The target is a response regulator transcription factor from Acidicapsa, and the sequence used may cover just one domain of it. The binder was a 116-residue nanobody.

Target sequence: MHWKLREVTARIGVVSREPIRLAGLETVFEKIPSIELVNATLHELLADSSLGYIILDLSDHDGWIDMQQMVRSMRPDIRQIVLGPGVGDEMILRSIMAGARAFLHSSSGAFAVRRAVESVIQGTIWAPRRVLSLLADKYLNQQQLATSPATPLSPREKQVLDLIMTARSNREIADELGIEERTVKAYVASLLRKTGAENRVSLSIQKMQESMRSQRAVSGWNSAISNAPWETP

Starting nanobody: EVQLQASGGGLVQAGGSLRLSCAASRSITRIEMNGWYRQAPGKQRELVASIFPDGFLYYPDSVKGRFAISRDNAENTVYLQMNSLKPEDTAVYYCNTVDEDLRMFWGQGTQVTVSS

Structure prediction before any mutation:
Amino acid sequence: MHWKLREVTARIGVVSREPIRLAGLETVFEKIPSIELVNATLHELLADSSLGYIILDLSDHDGWIDMQQMVRSMRPDIRQIVLGPGVGDEMILRSIMAGARAFLHSSSGAFAVRRAVESVIQGTIWAPRRVLSLLADKYLNQQQLATSPATPLSPREKQVLDLIMTARSNREIADELGIEERTVKAYVASLLRKTGAENRVSLSIQKMQESMRSQRAVSGWNSAISNAPWETP
Amino acid sequence: EVQLQASGGGLVQAGGSLRLSCAASRSITRIEMNGWYRQAPGKQRELVASIFPDGFLYYPDSVKGRFAISRDNAENTVYLQMNSLKPEDTAVYYCNTVDEDLRMFWGQGTQVTVSS
Repeated sequence: MHWKLREVTARIGVVSREPIRLAGLETVFEKIPSIELVNATLHELLADSSLGYIILDLSDHDGWIDMQQMVRSMRPDIRQIVLGPGVGDEMILRSIMAGARAFLHSSSGAFAVRRAVESVIQGTIWAPRRVLSLLADKYLNQQQLATSPATPLSPREKQVLDLIMTARSNREIADELGIEERTVKAYVASLLRKTGAENRVSLSIQKMQESMRSQRAVSGWNSAISNAPWETP
Repeated sequence: EVQLQASGGGLVQAGGSLRLSCAASRSITRIEMNGWYRQAPGKQRELVASIFPDGFLYYPDSVKGRFAISRDNAENTVYLQMNSLKPEDTAVYYCNTVDEDLRMFWGQGTQVTVSS
């Protein structure tokens, strides 16, 4: 018998020095059985491996990005919902890069915080549209700059590489994958950097040589940084 | 009010060891965490060790097994033992204390240089 008197889909830590804000947050989540707020010290929250999310009330801290980075270093798996100071898009972007999946101004009401939390649980980043655009561009450029021995290829990079092997142009690859040509160009640049190949011809030769080695060997390849292939923060 | 002073840096050959110290000018009550950070030129500052009041320790994979943080409450001093040093450990090292109100106190940095 599966009885659902209470179904919790998310446990969310809350760190705030603002008693009125904390009370407001508790009120707006009080009747939502799928969400459990956990109010404790930062240490206790970071030690609780069952928490997937944390609300950080950082509006009054001078070193608020440093606090986010500390949390991310210790819990790279935890998604941060930041209540921060009034700042421009670049600082909001830095907050997202430091681990935030939502950024709200500290003057935001508890209902707005609730909506941001619900959106983040659904896998969305809650931030201004311009910040989201900047984040996407930065992500693509970061893939172009990534270097490491035996750097794993993402699933999309593998798709692009396979199509390069069939002599498709960047435009043809974009059409086949349903993405923009500029995005294909970014993947090609990332492939050249990760493989050390000078150009597309060299890349094709390298893949052909790796295919020959795979036929002699049984195993695939793994990320040099983590157990999860190519998905590392 | 409270001042942190990091010391013990210097030049060391790869494979060598250094011990960093971080002294506080007085006790900080209700500490949430003590930490060591490093920043190499052109890089973001990164956490390399933390110790919590209950003795829980955290290290990123890049230094785990090589670095050890410890705390001497009687001397208000936090230490970082760094063993098997590599050239990539070259950085300015900073100590940090976080109190229960999430206020961060930073020490002056100390340079660590690991030559090949």

The starting design sat on a largely helical site, where the target's L42, M67, M70 and M74 offered greasy surface, with polar R17, H43, H61 and D66 nearby. Residues are numbered sequentially along each chain, without an antibody numbering scheme.

Every structure and binding effect described here was computed rather than measured. Each round mutated the best design so far, called the baseline.

## Round 1: E32H+F52L

With E32H+F52L, the complex was predicted to form far less readily. In the starting nanobody, E32 in CDR1 hydrogen-bonded to the backbone of target L42, while F52 in CDR2 rested against target H43 and M74. The variant had no reliable pose, so neither substitution could be singled out, and the baseline stayed.

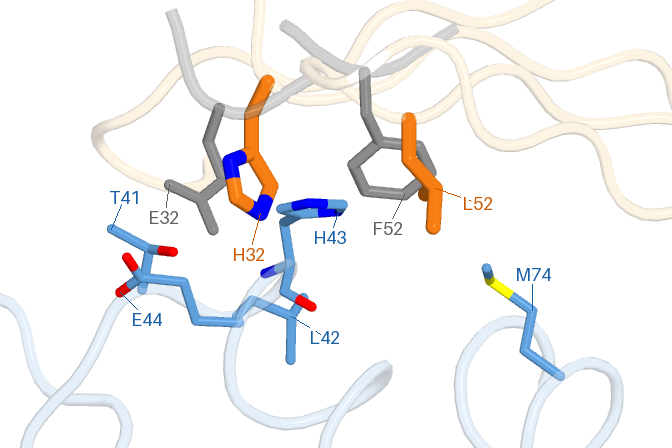
E32H+F52L near target L42, H43 and M74, with old side chains in gray, new ones in orange and target residues in blue. Dashes in these pictures mark polar contacts in a single prediction; a bond that most other predictions lack is treated as absent in the text.

## Round 2: Y58W+M104F

The nanobody bearing Y58W+M104F was predicted to engage the target far more tightly than the baseline. In CDR2, Y58 had touched target M74, and tryptophan reached S73 as well. In CDR3, F104 kept methionine's contacts with target D66 and M67 and added M70. Framework W106 also gained a hydrogen bond to target D66.

Broad aromatic faces plausibly suit these flexible methionines, though the credit belonged to the pair. This became the baseline.

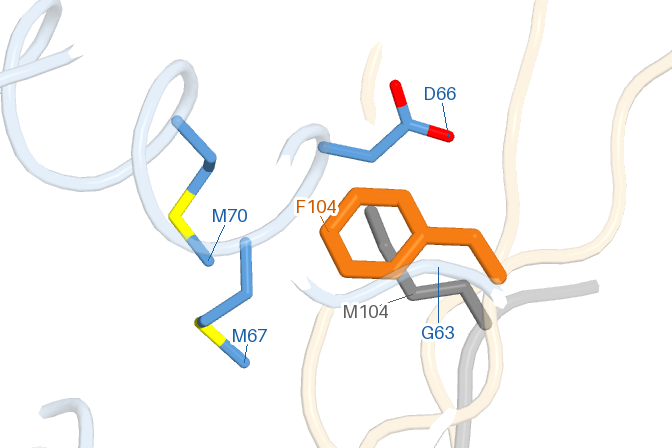
M104F beside target D66, M67 and M70.

## Round 3: E100K

In the presence of E100K, modelled binding appeared diminished. E100 in CDR3 had formed a salt bridge with target R17, whereas lysine found no lasting partner. Neighboring D101 gained a backbone hydrogen bond to R17, but a positive charge near that arginine was probably unwelcome. The mutation was dropped.

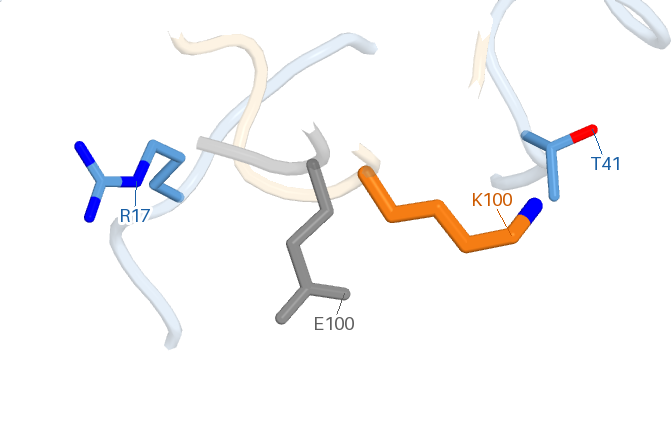
E100K near target R17 and T41.

## Round 4: E32W+E100Y

E32W+E100Y yielded a nanobody predicted to grip much less firmly. W32 spread across target L42, M67 and M70 but gave up the hydrogen bond to L42's backbone. Y100 lost the salt bridge to target R17, and the nanobody's F104 came away from target M70. The tryptophan may have competed for surface that was already well covered. Neither mutation was kept.

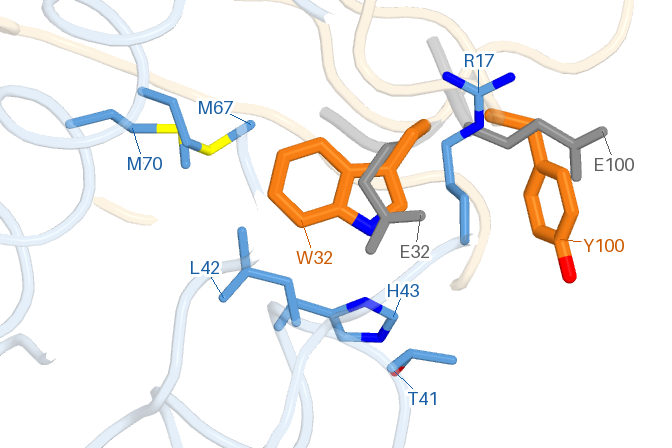
E32W+E100Y with target R17, L42, M67 and M70.

## Round 5: D101N+L102I

After the CDR3 mutations D101N+L102I, the complex was expected to form less readily. D101 had supplied a salt bridge to target R17 and a backbone hydrogen bond to target H61, but neutral asparagine only grazed R17. Isoleucine, which branches closer to the backbone than leucine, held target M67 and lost H61.

The pose moved, and the nanobody's W106 lost its hydrogen bond to target D66. Either charge or shape could have been responsible, and the baseline stood.

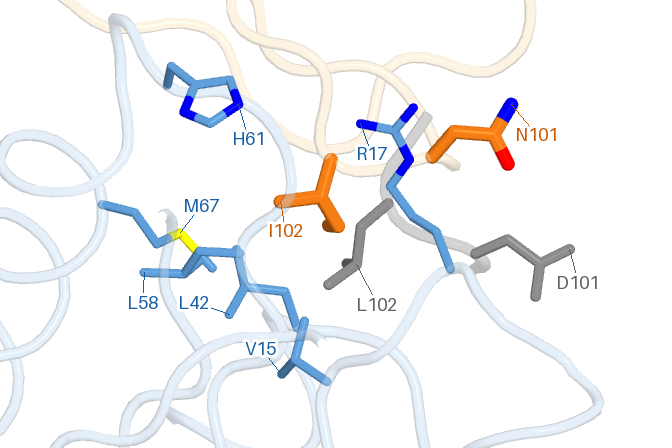
D101N+L102I near target R17, H61 and M67.

## Round 6: F52Y+L102H

The variant carrying F52Y+L102H was predicted to bind far less tightly. Y52 still lay against target H43 and M74, while H102 kept target M67 and traded H61 for V15 as the pose shifted. Both mutations brought polar atoms toward greasy surface, a possible cost of burial. They were set aside.

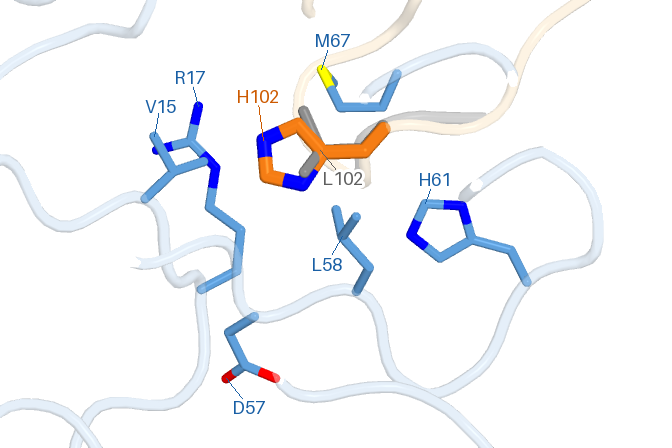
L102H near target V15, H61 and M67, with the old binder laid onto the new pose.

## Round 7: W58F

With W58F alone, computed binding appeared greatly diminished. Phenylalanine touched the same target residues as tryptophan, S73 and M74, although nearby F56 in CDR2 lost contact with target H43. The larger ring may have both covered more surface and supported its own loop. Tryptophan stayed.

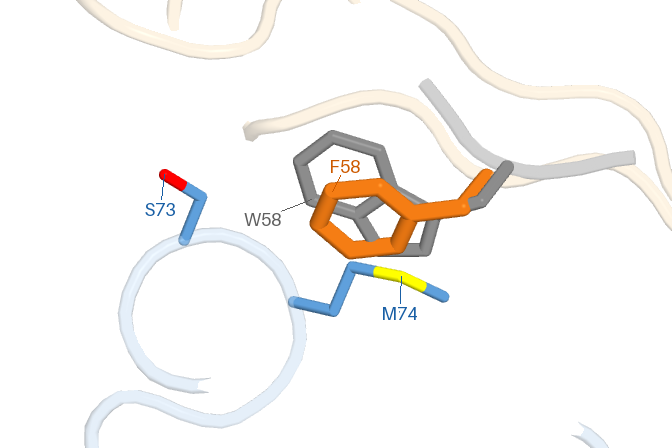
W58F beside target S73 and M74.

## Round 8: W58G

W58G gave a nanobody with a far weaker predicted grip. Glycine removed the side chain that had covered target S73 and M74, and no dependable pose emerged. Together with the phenylalanine result, this suggested that position 58 needed a large ring. The baseline was unchanged.

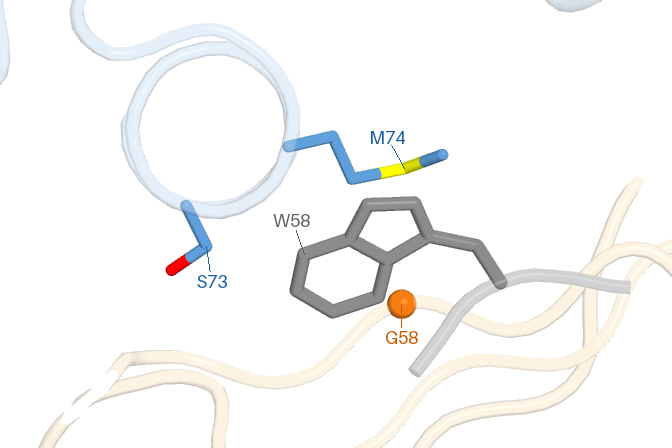
W58G beside target S73 and M74.

## Round 9: E32Y+D101P

When the nanobody took on E32Y+D101P, the complex was predicted to form less readily. Y32 preserved both the packing and the hydrogen bond at target L42. Proline, which has neither a charge nor a backbone NH, lost the salt bridge to target R17 and only brushed target H61.

The nanobody also lost F104's contact with target M70 and W106's hydrogen bond to target D66. That hinted at a disturbed CDR3, though proline was not tested alone. Both mutations were discarded.

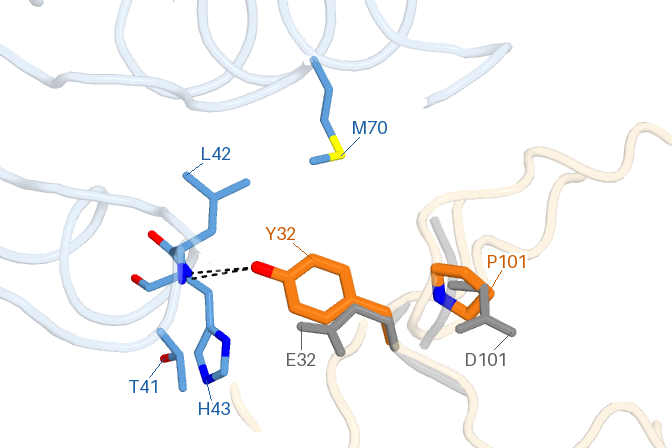
E32Y+D101P with target L42, H43 and M70, the old binder laid onto the new pose.

## Round 10: E100D

The nanobody bearing E100D was predicted to engage the target about as tightly as the baseline. The shorter aspartate lost the salt bridge to target R17 and made no persistent contact. That bridge therefore seemed dispensable, and lysine's earlier penalty more likely came from reversing the charge. E100 was retained.

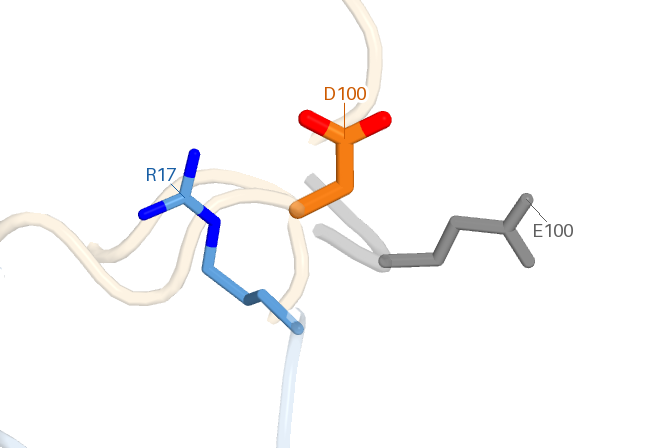
E100D near target R17.

## Round 11: F56N+W58E

In the presence of F56N+W58E, predicted binding fell sharply. The two CDR2 rings had covered target H43, S73 and M74, and their smaller, polar replacements left no trustworthy pose. This fitted a need for aromatic bulk here, without showing how much F56 mattered individually. The baseline held.

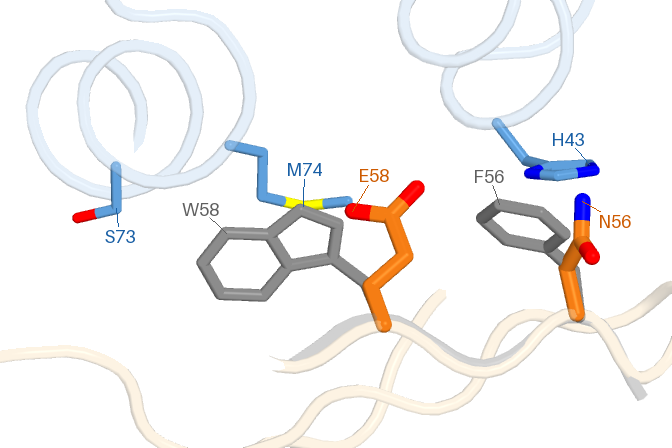
F56N+W58E near target H43, S73 and M74, with the variant laid onto the earlier design's pose.

## Round 12: P53D

P53D yielded a nanobody expected to grip more firmly. Neither proline nor aspartate made steady contact from this CDR2 position, so direct interactions could not explain the gain. Elsewhere, the nanobody's E32 gained a salt bridge to target R17 and its F52 reached target L42, while its L102 left target H61. Removing the rigid proline may have let the loops settle differently. This became the new baseline.

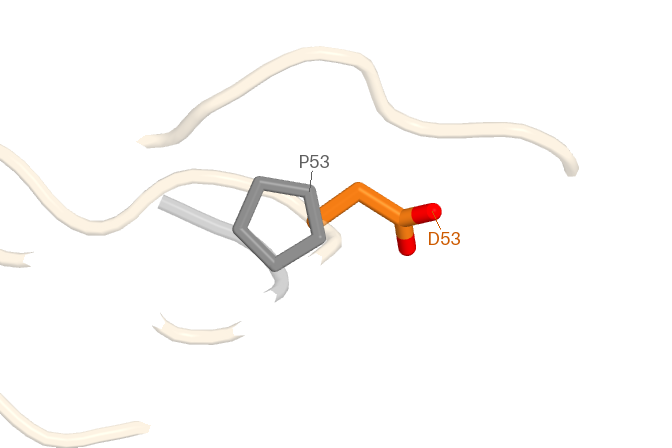
P53D, with no target residue close enough to be drawn.

## Round 13: F52Y+F56W

With F52Y+F56W, the modelled complex formed far less readily. F52 had nestled among target L42, H43, L46 and M74, but tyrosine kept only H43 and M74. At position 56, tryptophan held target H43 and lost A47.

The pose shifted, restoring L102's contact with target H61 but breaking D101's hydrogen bond to it and E32's packing against target L42. The enlarged rings may have crowded a snug fit, and they were not kept.

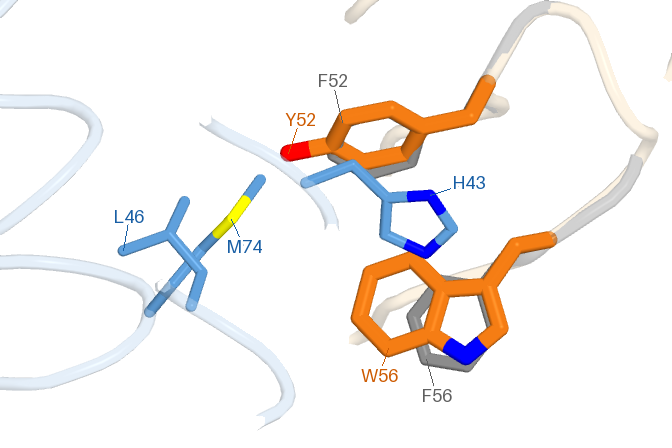
F52Y+F56W near target H43, L46 and M74, with the old binder laid onto the new pose.

## Round 14: M33L+V98L

The variant bearing M33L+V98L was predicted to engage the target more tightly. In CDR1, L33 kept target M70 but gave up methionine's contact with M74. In CDR3, V98 had made no stable contact, while the longer leucine reached target M67. The nanobody's L102 also gained target V15 and H61.

Better hydrophobic filling may have outweighed two losses: E32's packing against target L42 and framework R45's salt bridge to target D66. The pair was carried forward.

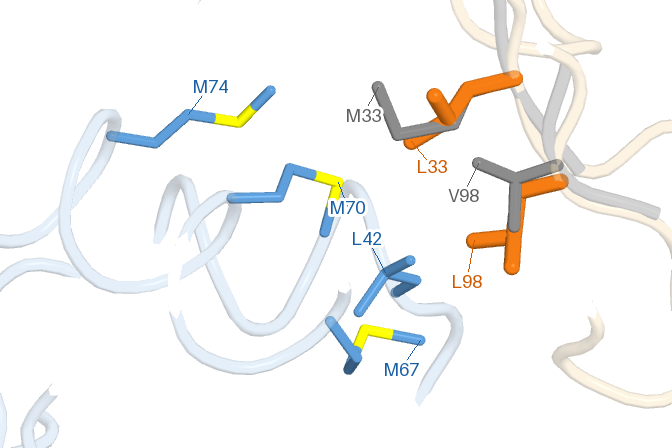
M33L+V98L near target M67, M70 and M74.

## The resulting nanobody

The best design combined M33L+P53D+Y58W+V98L+M104F. It had a confidently modelled interface and was predicted to bind far better than the starting nanobody.

Final sequence: EVQLQASGGGLVQAGGSLRLSCAASRSITRIELNGWYRQAPGKQRELVASIFDDGFLWYPDSVKGRFAISRDNAENTVYLQMNSLKPEDTAVYYCNTLDEDLRFFWGQGTQVTVSS

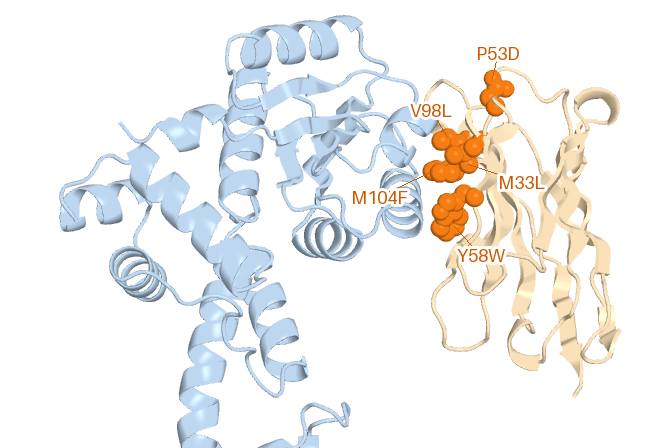
The whole final complex, with the target in pale blue, the binder in pale orange and side chains that differ from the start as orange spheres.

## What this target wants

The predictions favor hydrophobic cover over the target's methionines. The clearest preference is tryptophan at nanobody position 58, lying beside framework L47 on target S73 and M74. The nanobody's L33, L98, L102 and F104 together cover target M67 and M70, while its F52 and F56 sit around target H43. Most of these were varied only in pairs, so their individual importance is less certain.

Around that patch, the models favor keeping the nanobody's polar links: E32 to target R17, D54 to H43, the D101 backbone to H61, and W106 to D66. Position 100 accepts either acid, and aspartate is preferred to proline at 53.

The predictions argue against shrinking W58, putting lysine at 100, or adding polarity or bulk around 52, 56 and 102. Extra contacts at a mutated position are not enough on their own, so it pays to check what its neighbors lose.